Side-chain substitutions in a minibinder directed at a DUF7768 domain-containing protein

The target was a DUF7768 domain-containing protein from Eubacteriales, and the sequence used may represent a single domain of it. The site was a mostly helical surface, with some strand and loop, on which nonpolar side chains lay alongside charged ones.

Target sequence: MKRVYICAPLSDNPNQDVIEAVRFGEYAMKECCAAPVVPHFHILMVNPKNDKETEQRKLANFSFLWMVDELWVFGDSWTDEMMEEISRAEMLKIPIKYHSDNKVKSILKKYGGILNEQCYK

Starting sequence of the 68-residue minibinder: MKTAAERIDETYARYRERMERAGLPETARAMIASAYQSALYFARFGADPERAVRAGERLMDFLFERFR

A model of the two together, with the target as the first chain:
Amino acid sequence: MKRVYICAPLSDNPNQDVIEAVRFGEYAMKECCAAPVVPHFHILMVNPKNDKETEQRKLANFSFLWMVDELWVFGDSWTDEMMEEISRAEMLKIPIKYHSDNKVKSILKKYGGILNEQCYK
Amino acid sequence: MKTAAERIDETYARYRERMERAGLPETARAMIASAYQSALYFARFGADPERAVRAGERLMDFLFERFR
């Protein structure tokens, strides 16, 4: 079973970020028979206002990236952290699969469109 | 006295049994295992191991209930 790292943008709301990452994981599970690795879970383990804890989270994300077969990028607008993850995947020779904004909209509509509005507010 | 890492290991063991009884597919088990691995890492190496245990337990419960 192929393991895939979910590379997706962070919003201003960490709980919504985790929920959206779970939706991308559901897409990987249910439509692609892939095993998702969801680094966004790390966000809940640290104090986001603490710089040392934020650096540790990024290192943890990197260590999980070593364990996957592919990096799956969601969206056309990449954050700095997403660009770092893409660069690291290239350095590690990990194949990258890109999912356009239209694909992202389709996934979120199928697996959690109503949650997007409720969770963002 | 149990460490934060031992506590999250015990919680995951319970969810592993629950996942088997509920017949969860391998892909759902993998996402729950991802939550466990995140919690275990921060329970061992994080600045706030207790936060990692609480968040990890909540995540595994959330994912199990969603996919059962």

The binder met the target through its second and third helices and the loop between them. All structures and effects on binding described here were computed rather than measured. Each variant was made from, and compared with, the best design up to that point, called the working design.

1. F42L, in the binder's second helix, appeared highly unfavorable to predicted binding. Phe42 had rested against target His42, Met45, Val46, Gln56, Arg57 and Ala60, whereas the leucine variant could not be placed reliably. Leucine is also nonpolar, so shape or reach presumably mattered as well as hydrophobicity.

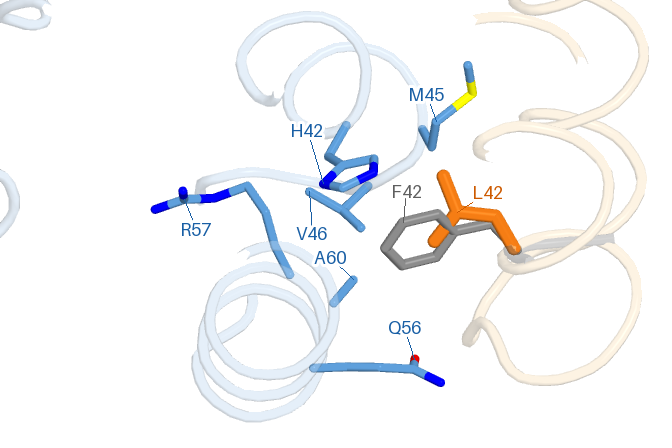
F42L overlaid on the earlier pose near target His42, Met45 and Ala60, with the old side chain gray, the new one orange and target residues blue. Only one of the repeated predictions is pictured each time, with dashes for its possible hydrogen bonds; only those that persist from model to model count as bonds in the text.

2. With T27F, G46T and R66D, the binder ended up binding far worse in the model. Binder Thr27 had touched target Met1 and Met29, Gly46 had grazed target Gln56, and Arg66 had formed a salt bridge with target Glu26. Aspartate might repel that glutamate, but no dependable complex emerged and the three effects could not be separated.

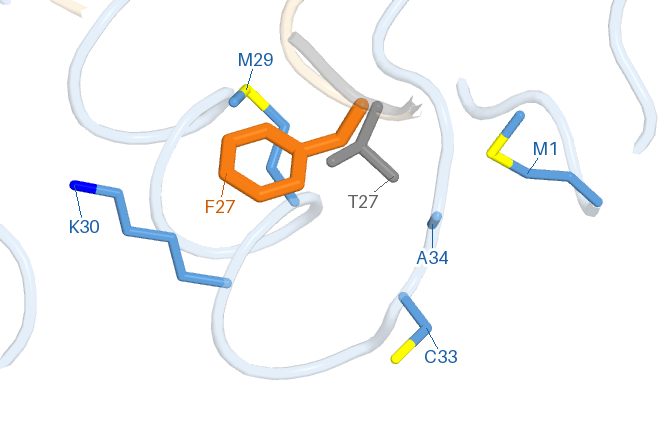
T27F overlaid on the earlier pose, beside target Met1, Met29 and Cys33.

3. By the model's reckoning, the F42N variant was a much weaker binder than the working design. No trustworthy pose was found. Asparagine put a short polar amide where phenylalanine had met target Met45 and Val46, probably a poor match for those nonpolar neighbors.

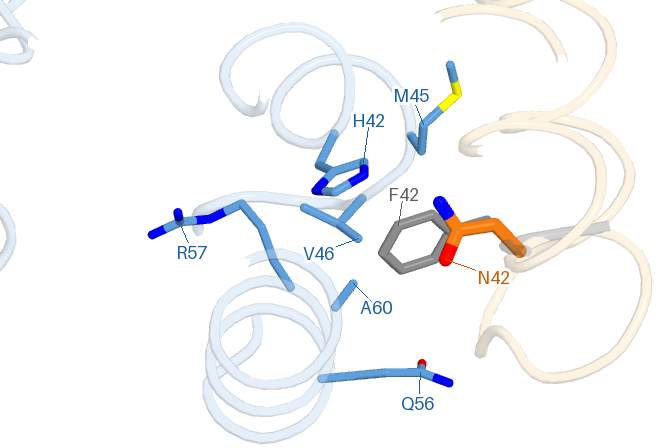
F42N superimposed on the earlier pose, among target His42, Met45 and Val46.

4. Following F67L, the binder was predicted to bind more strongly, and this variant became the working design. Near the end of the third helix, leucine lay against target Glu26 and Met29, as phenylalanine had. Elsewhere, binder Thr27 gained contact with target Ala34 and Ala35, and binder Met31 with target Val38. The smaller side chain may have let the neighboring helix settle closer.

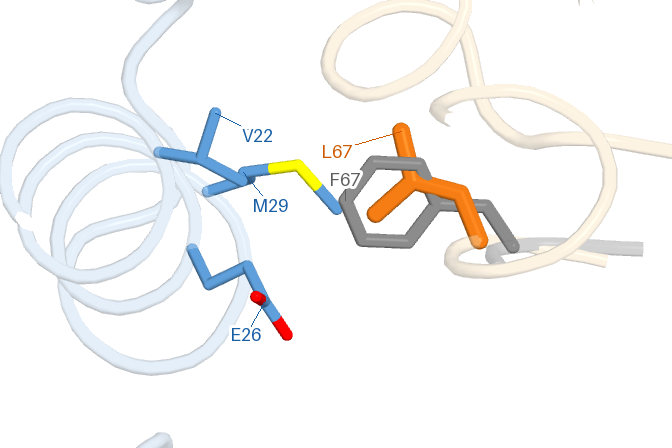
F67L with target Val22, Glu26 and Met29.

5. Placed in the working design, R66F seemed very unfavorable to modelled binding. Arg66, in the third helix, had paired with target Glu26 and hydrogen-bonded to the backbone of target Tyr111. Phenylalanine instead lay against target Val22, Glu26 and Ile114. The lost polar bonds apparently outweighed both this packing and any relief from the like charge of target Arg23 nearby.

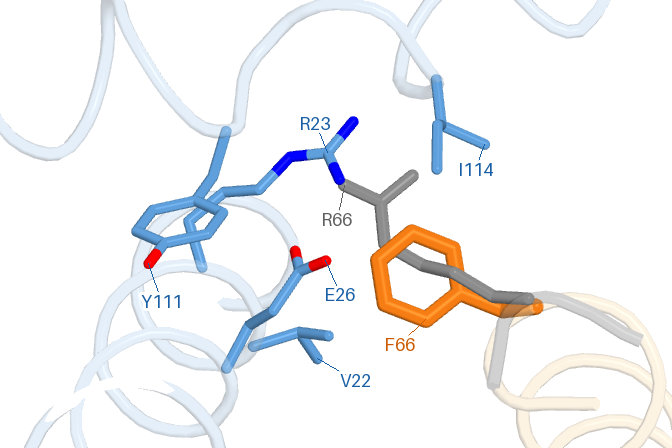
R66F among target Val22, Arg23, Glu26, Tyr111 and Ile114.

6. As for S34Q, the binder was expected to bind about as well as before, and serine was retained. Glutamine kept the hydrogen bond from the second helix to the backbone of target Val38, added another to that of Pro36, and touched Val37. Binder Glu26, Thr27 and Ala30 each lost some packing, however, which may have cancelled the gain.

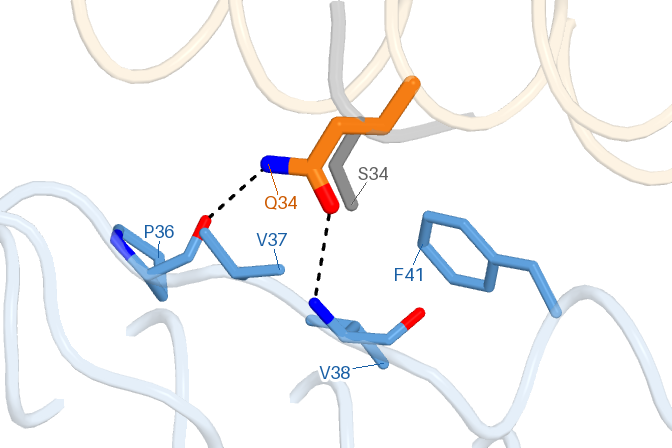
S34Q beside target Pro36, Val37, Val38 and Phe41.

7. The variant carrying M31I, S34H and R66Y was computed to be a far weaker binder than the working design. Ile31 lost methionine's contacts with target Val22, Gly25 and Val38, while His34 preserved the bond to the target backbone. Tyr66 hydrogen-bonded to target Arg23 but gave up Glu26 and Tyr111. The losses at binder positions 31 and 66 were both plausible causes, though neither was isolated.

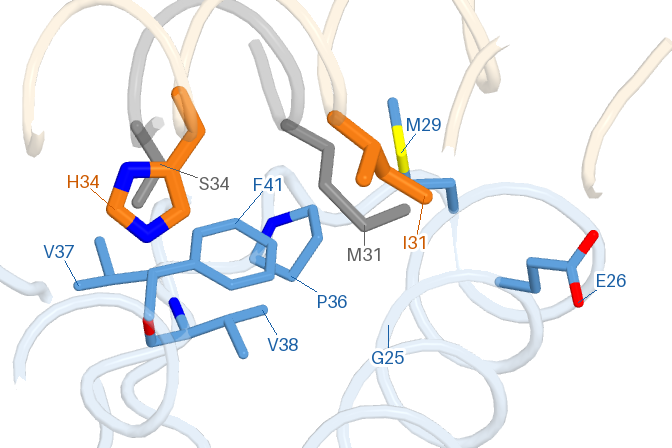
M31I and S34H with target Met29, Pro36, Val38 and Phe41.

8. After E26L, M31L and F42T, the modelled binder held the target much more weakly. Binder Glu26 had touched target Met1, and binder Met31 had lain among target Met29, Pro36 and Phe41, but the new side chains could not be located with confidence. Short, polar threonine fitted the pattern already seen at binder position 42, although the other substitutions may have contributed.

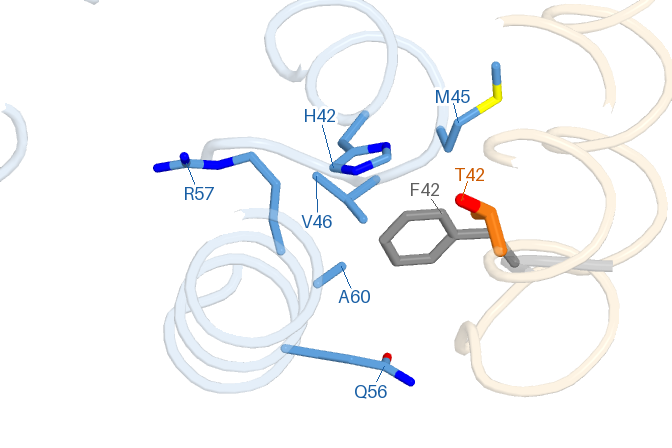
F42T set onto the earlier pose, near target His42, Met45 and Val46.

9. L59F appeared to be strongly detrimental to predicted binding. From the third helix, Leu59 had contacted target Phe41 and Leu44, and with phenylalanine the binding geometry became uncertain. The larger, rigid ring may not have fitted a space that leucine already filled.

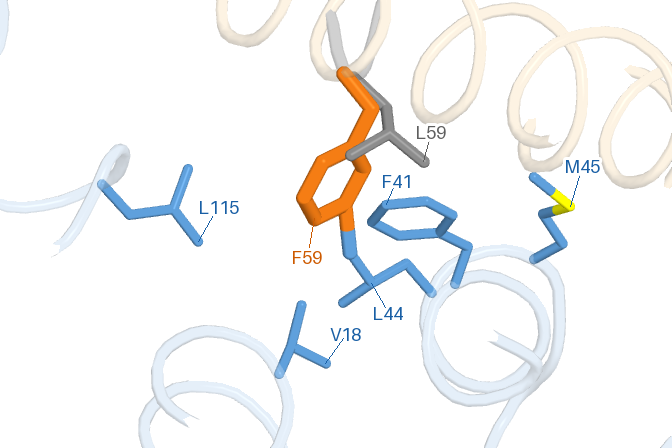
L59F with target Phe41, Leu44 and Met45.

10. With F42A, the binder ended up binding far worse in the prediction. Alanine reduced the side chain that had reached target His42, Met45 and Val46 to a methyl group, and no convincing complex remained. Since so small a residue is unlikely to clash, lost packing was the likelier explanation.

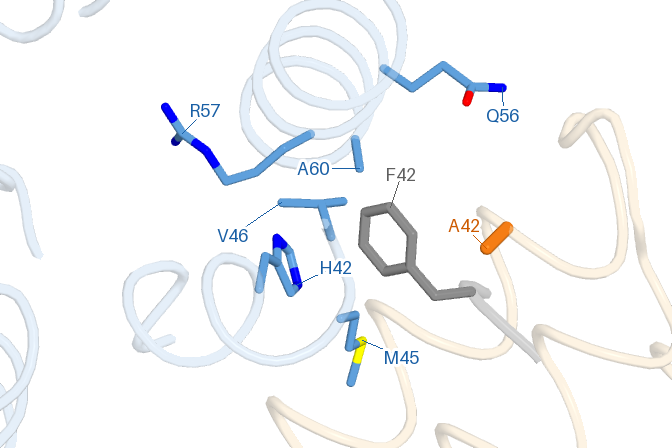
F42A facing target His42, Met45, Val46 and Ala60.

11. The model rated the variant with Y41F, A47G and L63F a much weaker binder than the working design. Binder Tyr41 had met target Gln56 and Ala60, Ala47 had met target Glu53, and Leu63 had met target Val22 and Phe41. Without a reliable pose, the effects of a missing hydroxyl, a looser loop and a bulkier helix residue could not be distinguished.

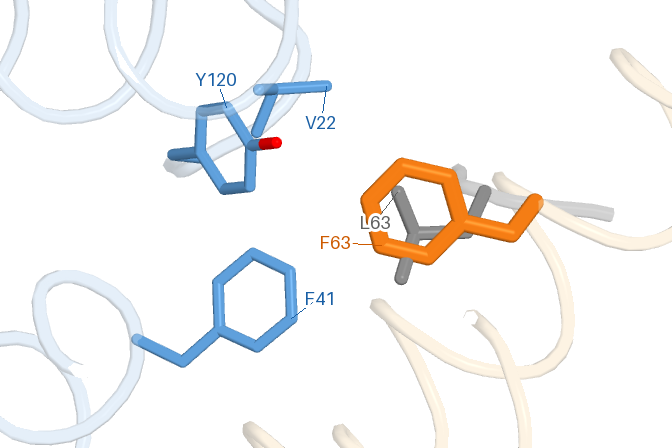
L63F near target Val22, Phe41 and Tyr120.

12. Following A47P, the binder was computed to bind more strongly, and the substitution joined F67L in the working design. Proline kept the loop's contact with target Glu53 and added Val46. Binder Tyr41 also reached target Phe64, although Ser34 and Ser38 lost contact with target Phe41. The proline ring probably supplied extra packing and may have steadied the loop.

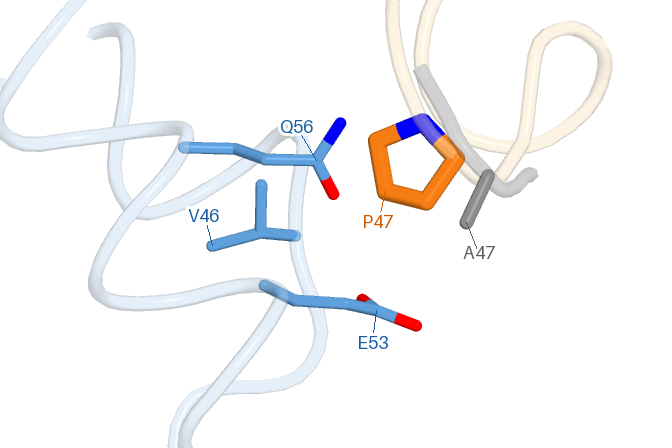
A47P beside target Val46, Glu53 and Gln56.

13. Introduced together, A33E, Q37L and F42M seemed favorable to predicted binding, and all three were carried forward. Where alanine had lacked a steady partner, Glu33 formed a salt bridge with target Arg3. Leu37 offered target Phe64 a more hydrophobic neighbor than glutamine had. Met42 kept only target His42 and Met45, which its long, flexible chain perhaps suited better than the shorter replacements had. No single substitution could be credited with the gain.

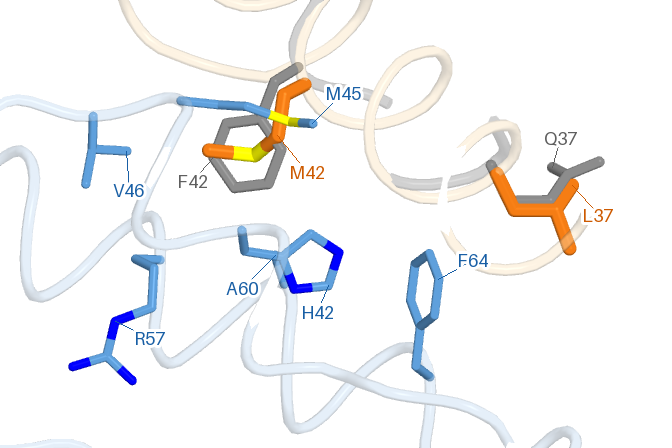
F42M and Q37L with target His42, Met45 and Phe64.

14. As for A39V, the modelled binder ended up binding far worse. Valine touched target Met45 just as alanine had, and binder Ala52 gained contact with that methionine. Binder Ser38 lost it, however, and binder Met31 and Arg51 also shed contacts. These modest shifts did not readily explain so large a drop, though a branched side chain may have crowded the second helix against the target.

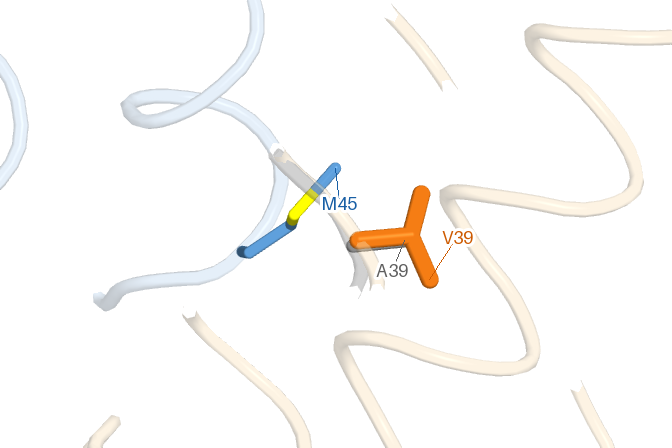
A39V next to target Met45.

15. By the model's estimate, the S38T variant was a much weaker binder than the working design. Serine had hydrogen-bonded to target His42. Threonine lay against target Phe41, His42 and Met45 but no longer made that bond. Its extra methyl group may have turned the hydroxyl away, a cost that additional packing apparently did not repay.

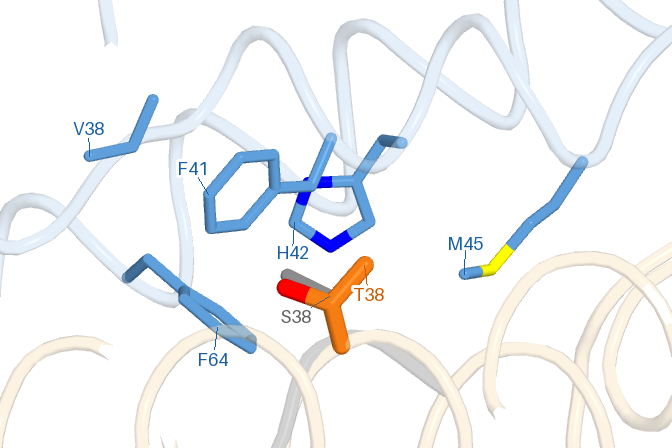
S38T among target Phe41, His42 and Met45.

16. After E33D, R51K and L59P, the binder was expected to bind far more weakly. Binder Glu33 had paired with target Arg3, Arg51 had bonded to the backbone of target Val46, and Leu59 had covered target Phe41 and Leu44. The variant had no credible pose. Proline could well have disrupted the third helix, but shortening the two charged side chains may also have mattered.

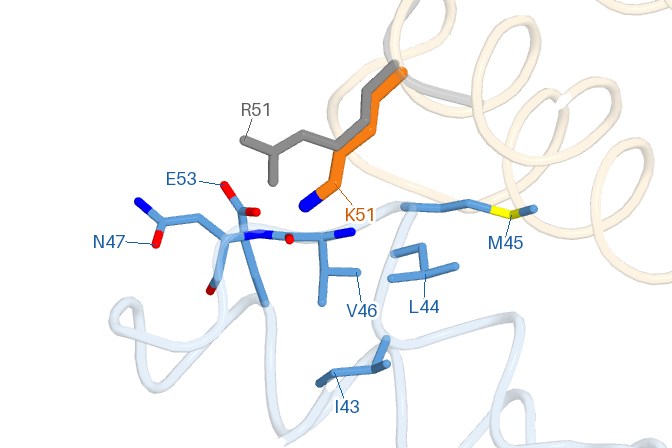
R51K overlaid on the earlier pose, by target Leu44, Met45 and Val46.

17. The combination of E26L, S34T and R66N appeared highly unfavorable to computed binding. Neither Leu26 nor Asn66 kept a steady contact with the target, and Thr34 bonded to the backbone of target Pro36 instead of Val38. Losing the arginine's bonds to target Glu26 and Tyr111 was a likely contributor, as with R66F, although its share could not be determined.

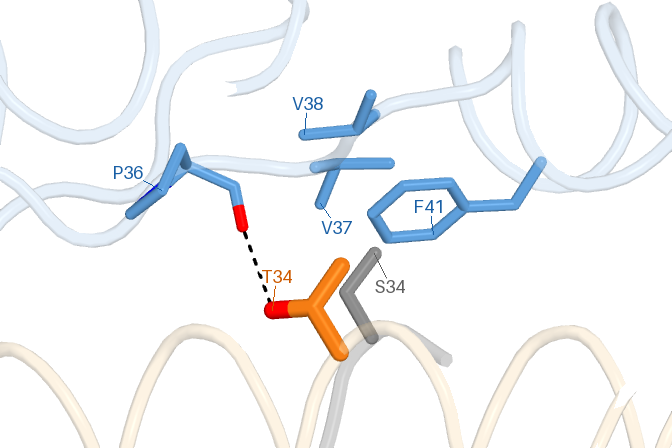
S34T alongside target Pro36, Val37, Val38 and Phe41.

18. With P47V, the binder ended up binding worse in the model. Proline had by then been touching target Val46, Glu53 and Gln56, of which valine kept only Glu53. As with alanine earlier, an open-chain nonpolar residue fell short of proline, suggesting that the ring's shape or its restraint of the loop was what helped.

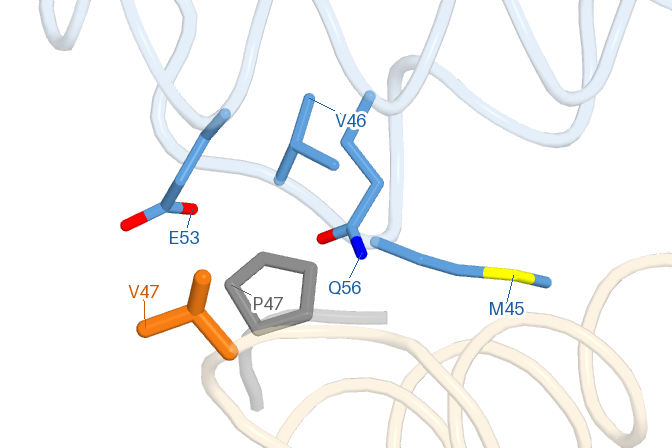
P47V with target Val46, Glu53 and Gln56.

The best design overall was variant 13, which carried A33E, Q37L, F42M, A47P and F67L. It was predicted to bind far better than the starting design, and its interface was modelled with confidence.

Final sequence: MKTAAERIDETYARYRERMERAGLPETARAMIESAYLSALYMARFGPDPERAVRAGERLMDFLFERLR

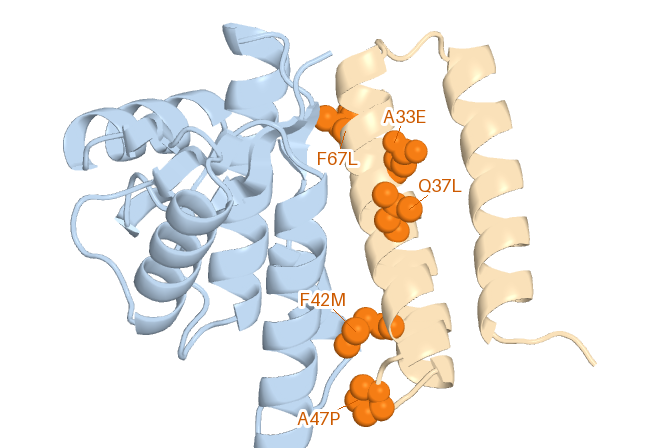
The final complex, with the target pale blue, the binder pale orange and the side chains that differ from the start as orange spheres.

Taken together, the predictions favored a binder that fitted closely around target Phe41, His42, Leu44 and Met45. On the binder's second helix, this meant small residues at positions 38 and 39, with Ser38 hydrogen-bonding to target His42, and a long nonpolar residue, phenylalanine or methionine, at position 42. Either serine or glutamine at position 34 could bond to the target backbone. Glu33, opposite target Arg3, and Leu37, against target Phe64, were favored as a set with Met42 and were never assessed alone. Proline was preferred at loop position 47. On the third helix, the predictions favored leucine at positions 59 and 67, and arginine at 66 to engage target Glu26 and Tyr111. Binder Met31, Arg51 and Leu63 also carried contacts, but were altered only in combinations.

The predictions argued against leucine, alanine or short polar residues at binder position 42, β-branched residues at 38 and 39, phenylalanine in place of the third helix's contacting leucines, and removal of Arg66. Added bulk was generally a poor exchange for a well-placed hydrogen bond or salt bridge.